Scientist: Our target is a DUF2218 domain-containing protein from Alphaproteobacteria, and the site is a largely helical surface with an adjoining loop. The binder is a nanobody.

The target sequence is: MYSKSVNYKFTSFTSAKIAAGHCTEYLSRHVVKLEMTSLTITVSKESEVSISANFDDISNLKKFDGLVSSLVSELRDAFDFKENNKSSVCVFNYQKETTVDTVKLN

The starting nanobody is: EVQLVESGGGLVQPGRSLTLSCAASGFTISTYVLGWYRQAPGKQRELVAAIFRRSTVYADSVKGRFTISRDNAKNSIYLQMNSLRPEDTALYYCARLNYNPDSADTVWGQGTQVTVSS

Computed backbone of the complex, before any changes:
Amino acid sequence: MYSKSVNYKFTSFTSAKIAAGHCTEYLSRHVVKLEMTSLTITVSKESEVSISANFDDISNLKKFDGLVSSLVSELRDAFDFKENNKSSVCVFNYQKETTVDTVKLN
Amino acid sequence: EVQLVESGGGLVQPGRSLTLSCAASGFTISTYVLGWYRQAPGKQRELVAAIFRRSTVYADSVKGRFTISRDNAKNSIYLQMNSLRPEDTALYYCARLNYNPDSADTVWGQGTQVTVSS
């Protein structure tokens, strides 16, 4: 399992919240198409937006990189922020199970 | 010339609704952060709601009662204000916000008065 981590540091908490909402709207539409095994987006009081996406297939992680590039371009039109990106191999994953996540259609 | 023009303010009774409009000219709103601010007498101007593309943010005091929206074809934003309270009485401003120092400066409208009283 492969993980992509993206961190954006904004100039204010308000701008981070607005940007996090846009990140969510932009990326959540692609969860099924890119076969993401997870997508987590958080905003901190330190004005950081963190995005973590997991994939079984590295080719889908690379497609996700293209979406992130487009997302960053849209954010740069309105916001100043610092960017830090990492790709990783997952060595351990635990997720508290929900009944919806265990009932998937083929 | 870049301008923001608010309309729709007025005197309303508590519990009623009001819609504010903000028409932008001299720029296209689609790539900017736009927002509604309010200032009550003797108080500092505070953010009520902001919008960037499809993302919205609200002050805690108005969540669930107010809705910001955008119409790119009319180059306008709106504030739907439901369940109005006397505490919502203020001068309401439309603004184009600047969170990028290399971008265009913040622009303010002249404001529209909302008065909520019996």

How do they meet?

Colleague: The nanobody's CDR2 loop lies against target residues including Ile18, His22 and Glu74, while CDR3 reaches Phe79 and Asp80. Numbering is sequential along each chain, not an antibody scheme. All structures and binding changes here are computed predictions, not observations.

Scientist: What happens with R53G in CDR2 and N100L in CDR3?

Colleague: The pair is predicted to be strongly deleterious. Glycine gives up Arg53's contact with target His22 and salt bridge to Glu74. Leu100 touches target Ala78 and Phe79 but lacks Asn100's hydrogen bond to the Arg76 backbone. Either loss could matter.

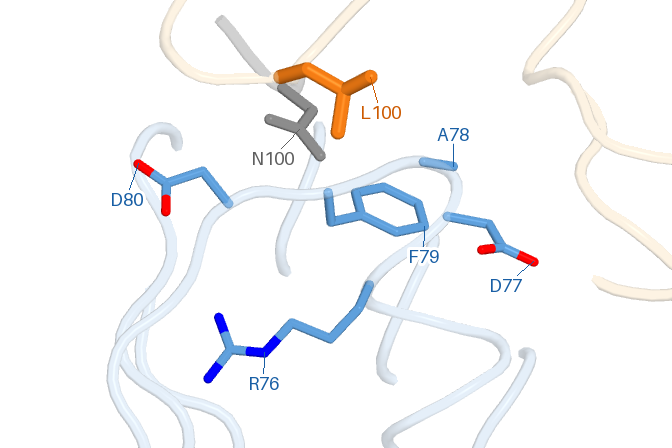
N100L, with the old side chain gray, the new one orange and target residues Arg76 to Asp80 blue. Only one of the repeated predictions is pictured each time, with dashes for its possible hydrogen bonds; the discussion ignores those that don't recur across predictions.

Scientist: And S55D in CDR2 with Y99F in CDR3?

Colleague: This variant scores far below the start. Originally, Ser55 hydrogen-bonds to the target backbone at Ile18 and His22, and Tyr99 rests on target Ser15 and Phe79. The variant cannot be placed reliably, so its contacts are unknown.

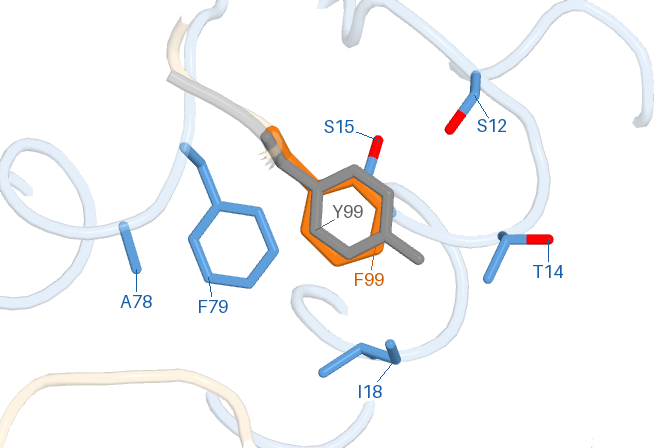
Y99F near target Ser15, Ile18 and Phe79.

Scientist: What about Y99F alone?

Colleague: It is predicted to be neutral. Phe99 keeps tyrosine's contacts, including a backbone hydrogen bond with target Asp80, and adds another with Ala78 plus contact with Ile18. The hydroxyl seems dispensable, which points to S55D as the previous pair's problem.

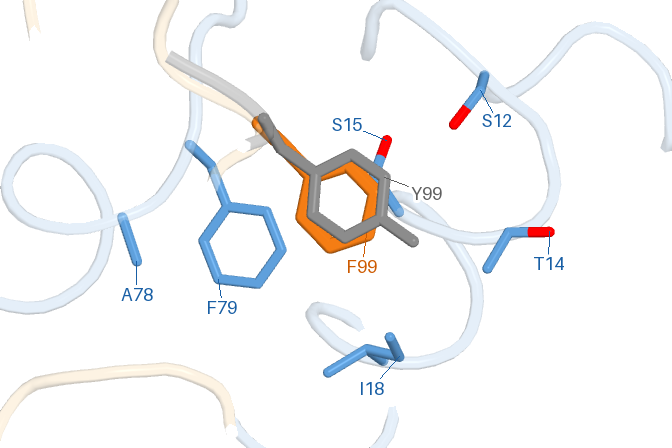
Y99F with target Ser15, Ile18, Ala78 and Phe79.

Scientist: How does V57I in CDR2 fare with Y99R?

Colleague: It scores about level with the start, which we keep. Ile57 holds target Ile18 but leaves Lys17, and binder Ser55 leaves target Gly21. Arg99 stays on target Phe79, exchanging Ser15 and the Asp80 bond for Ala78 and a hydrogen bond to the Asp77 backbone. Gains and losses may cancel.

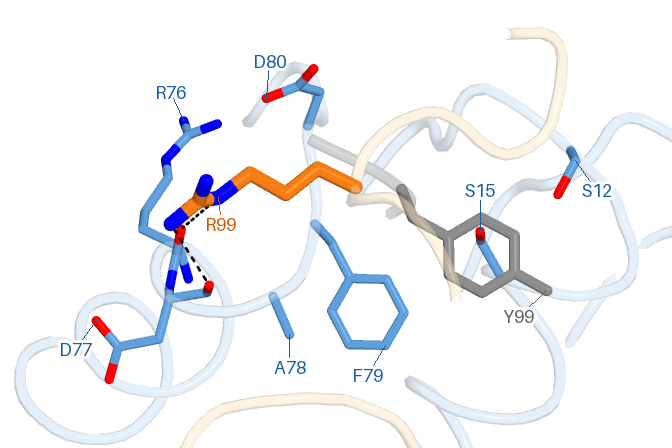
Y99R beside target Ser15 and Arg76 to Asp80.

Scientist: What does F52K do in CDR2?

Colleague: The modelled interaction gets much weaker. Phe52 nestles among target Ile18, His22, Ala78 and Phe79, whereas lysine yields no dependable arrangement. Probably this largely nonpolar pocket cannot repay the cost of burying a charge.

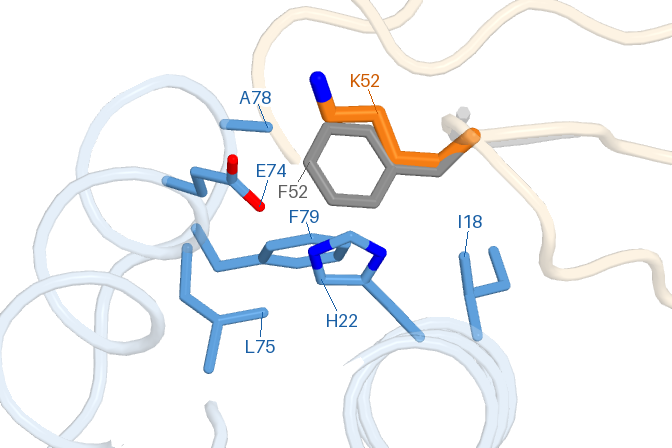
F52K, overlaid on the earlier design's pose, among target Ile18, His22, Ala78 and Phe79.

Scientist: And N100I?

Colleague: The prediction is neutral. Isoleucine loses the hydrogen bond to target Arg76, keeps Phe79 and adds Ala78, so nonpolar contact may compensate for the bond.

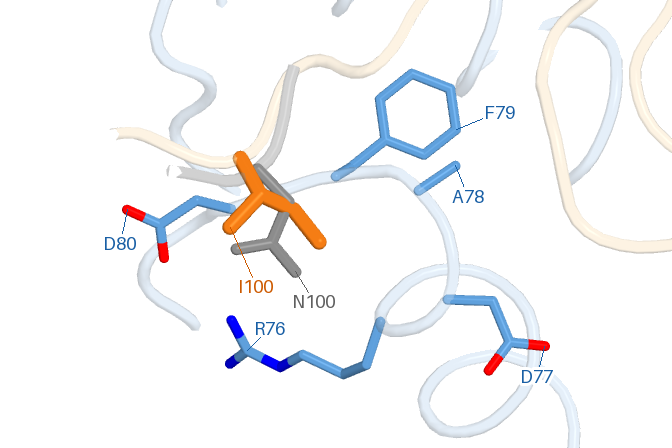
N100I beside target Arg76, Ala78 and Phe79.

Scientist: Suppose we combine V33M in CDR1 with R53H?

Colleague: That is inferior by the score. Val33 touches only target Phe79, while methionine also reaches Ile18. His53 retains target His22 but loses the Glu74 salt bridge, and binder Tyr99 leaves target Ser15. The two substitutions' effects cannot be separated here.

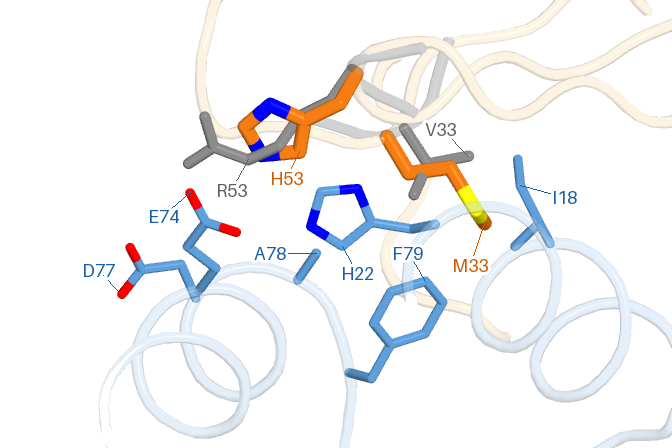
R53H and V33M with target Ile18, His22, Glu74 and Phe79.

Scientist: What about Y99M with N100W?

Colleague: The modelled interaction gets weaker. Met99 still meets target Ser15 and Phe79 but loses the backbone bond with Asp80. Trp100 lies against target Phe79 and Asp80 without bonding to Arg76. Losing both hydrogen bonds may loosen CDR3.

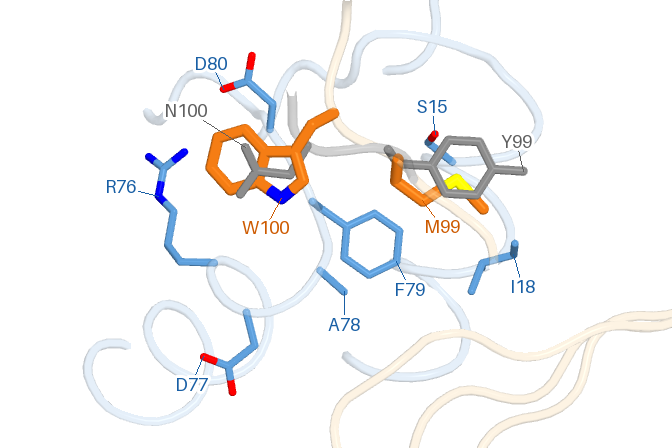
Y99M and N100W near target Ser15, Arg76, Phe79 and Asp80.

Scientist: And two aspartates in CDR2, R54D and S55D?

Colleague: They score far below the start. Arg54 originally lies against target Glu25 and Arg29, and Ser55 against Gly21 and His22. No trustworthy pose emerges, but the carboxylates might repel Glu25 or lose water's stabilization against the helix.

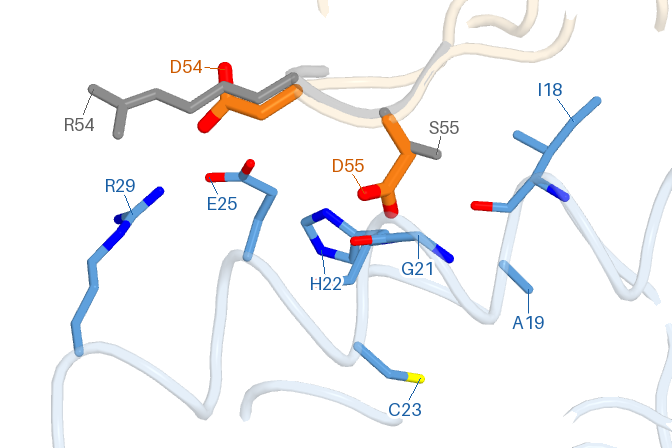
R54D and S55D, overlaid on the earlier design's pose, near target Gly21, His22, Glu25 and Arg29.

Scientist: How does V33L do by itself?

Colleague: It is predicted to be deleterious. Leucine keeps target Phe79, and both it and binder Ser55 gain packing against target Ile18. Those contacts don't explain the decline, though valine's compact shape may fit better.

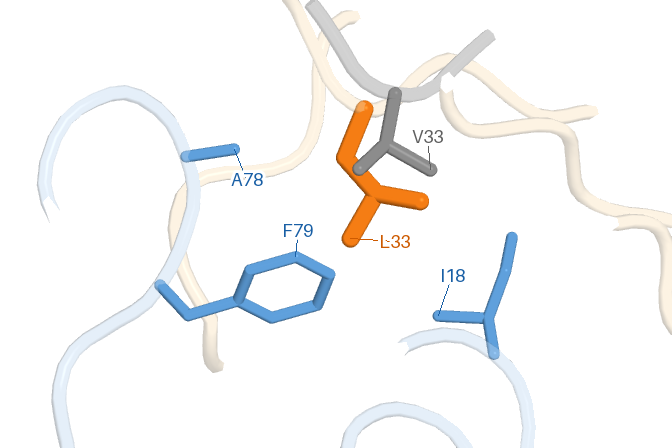
V33L near target Ile18, Ala78 and Phe79.

Scientist: What about N100R?

Colleague: The modelled interaction gets stronger, making this the best design so far. Arg100 hydrogen-bonds to the target backbone at Asp77 instead of Arg76 and lies along Ala78 as well as Phe79. Binder Thr31 also reaches target Asp77. A long, positive side chain plausibly suits this nonpolar patch flanked by aspartates.

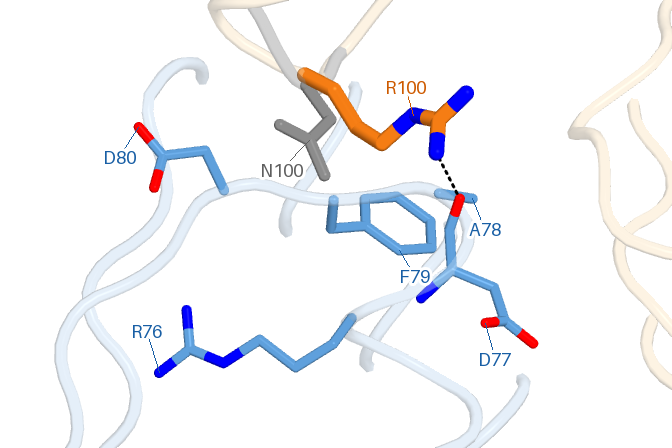
N100R beside target Arg76, Asp77, Ala78 and Phe79.

Scientist: Carrying Arg100 forward, what does R53D do?

Colleague: It scores below the best design so far. There, Arg53 forms salt bridges with target Glu74 and Asp77. Aspartate hydrogen-bonds to target His22 but loses both bridges and sits near Glu74, which probably repels it.

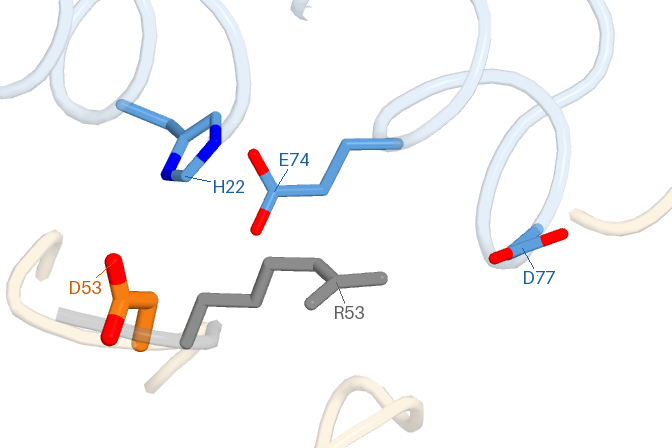
R53D with target His22, Glu74 and Asp77.

Scientist: And R54G together with R100F?

Colleague: The variant is far inferior by the score. Gly54 only grazes target Glu25, where arginine made firm contact. Phe100 loses the bond to target Asp77 and hardly reaches Ala78 or Phe79. Both loops lose contact, so neither substitution takes sole blame.

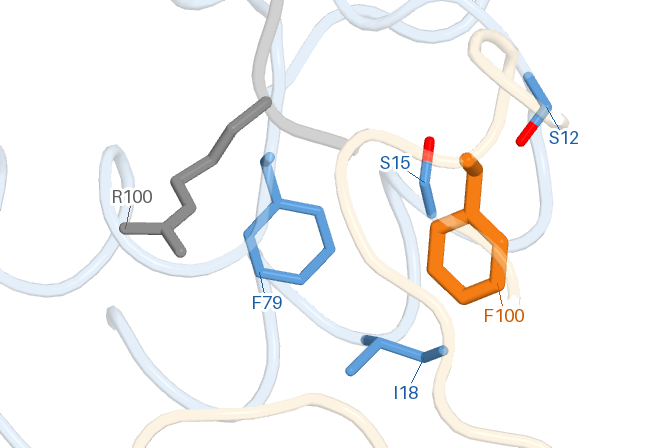
R100F, with the old binder overlaid on the new pose, near target Ser12, Ser15, Ile18 and Phe79.

Scientist: What happens with F52W plus P101S in CDR3?

Colleague: Together they are predicted to be beneficial, and both carry forward. In the preceding design, Phe52 touches target His22, Leu75, Ala78 and Phe79; tryptophan's larger ring adds Ile18 and Glu74. Pro101 merely rests against target Asp80, whereas serine hydrogen-bonds to it through backbone and side chain. Either gain could outweigh binder Arg53's lost bridge to target Glu74.

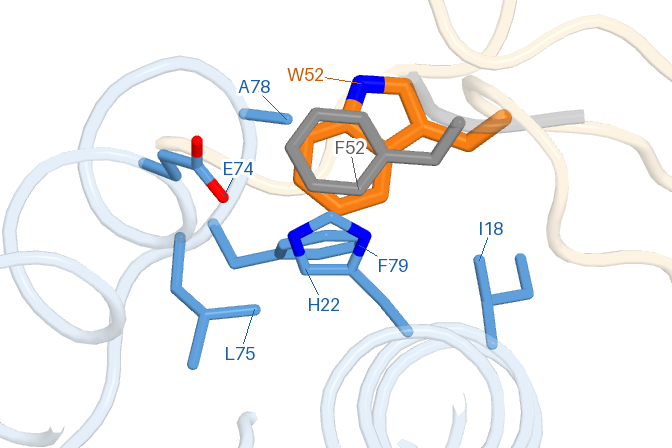
F52W among target Ile18, His22, Glu74, Leu75, Ala78 and Phe79.

Scientist: From there, what about R100Y?

Colleague: The modelled interaction becomes much weaker. Tyrosine matches arginine's contacts in this design, bonding to the target's Arg76 backbone and touching Ala78, Phe79 and Asp80. However, binder Tyr99 and Ser101 lose their backbone hydrogen bonds to target Asp80. The ring may displace CDR3, and the missing positive charge may also count.

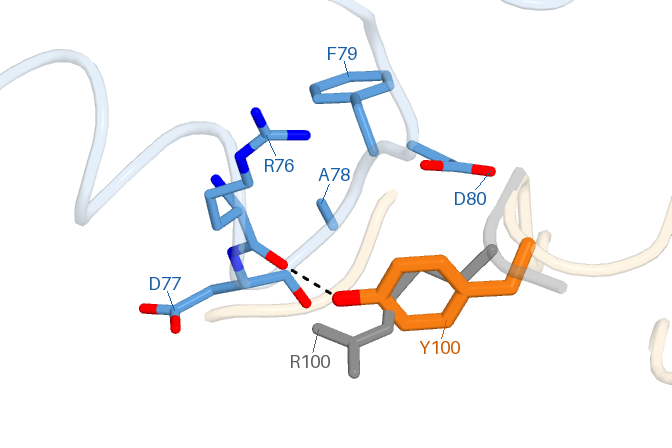
R100Y beside target Arg76 to Asp80.

Scientist: And S55H?

Colleague: It is predicted to be neutral, so serine stays. Histidine trades serine's packing and hydrogen bond at target Ile18 for hydrogen bonds to His22 and Glu25. Binder Arg53 switches its salt bridge from target Asp77 to Glu74. These look like even exchanges.

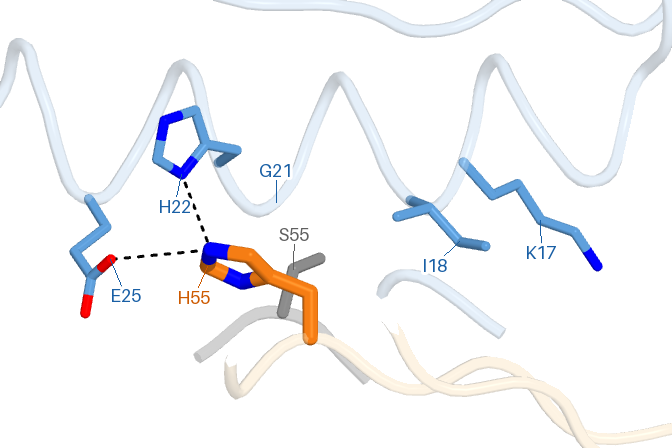
S55H near target Ile18, Gly21, His22 and Glu25.

Scientist: What does R53Y do?

Colleague: It scores above the best design so far and is kept. Arg53 touches target Glu74 and pairs with Asp77, while tyrosine rests against His22 instead. Packing one ring against another may be worth more here than a salt bridge that competes with water.

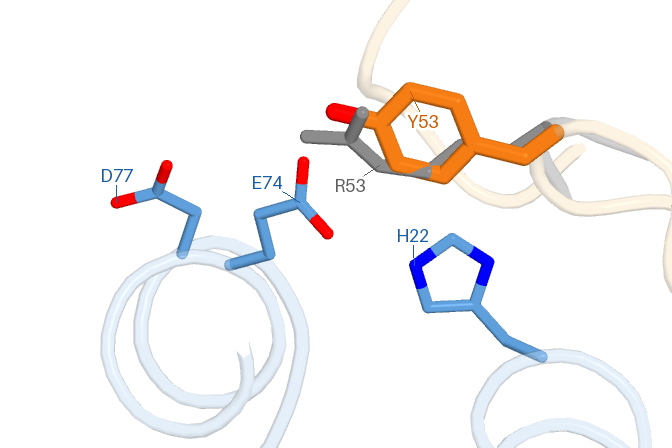
R53Y with target His22, Glu74 and Asp77.

Scientist: Which design is best overall?

Colleague: The one carrying F52W, R53Y, N100R and P101S. It scores far above the start, and its interface is predicted with confidence.

Its sequence is: EVQLVESGGGLVQPGRSLTLSCAASGFTISTYVLGWYRQAPGKQRELVAAIWYRSTVYADSVKGRFTISRDNAKNSIYLQMNSLRPEDTALYYCARLNYRSDSADTVWGQGTQVTVSS

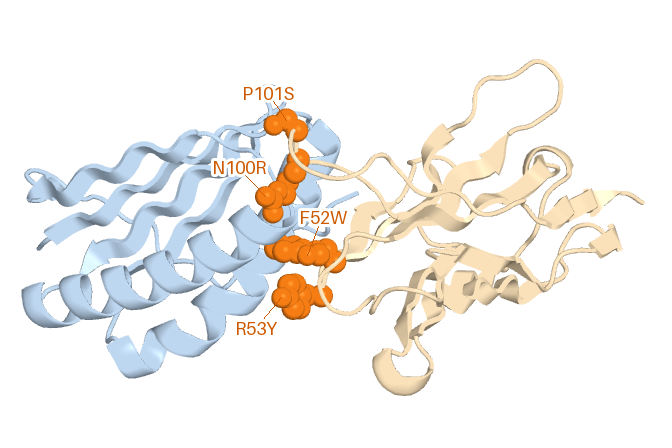
The final complex, with the target pale blue, the binder pale orange and side chains that differ from the start as orange spheres.

Scientist: So what does this target want from a binder?

Colleague: In CDR2, the predictions favor a large aromatic at position 52, between target Ile18, His22, Leu75 and Phe79, and tyrosine at 53 against target His22. In CDR3, they favor Arg100 along the target's Arg76 to Asp80 stretch, with binder positions 99 and 101 hydrogen-bonding to Asp80. Trp52 and Ser101 are supported only as a pair. Binder position 99 accepts tyrosine or phenylalanine, and 55 accepts serine or histidine.

The predictions argue against lysine at binder position 52, aspartate at 53 and probably 55, enlarging Val33, and replacing Arg100 with an aromatic. They favor filling the nonpolar pocket while preserving CDR3's backbone hydrogen bonds to the target.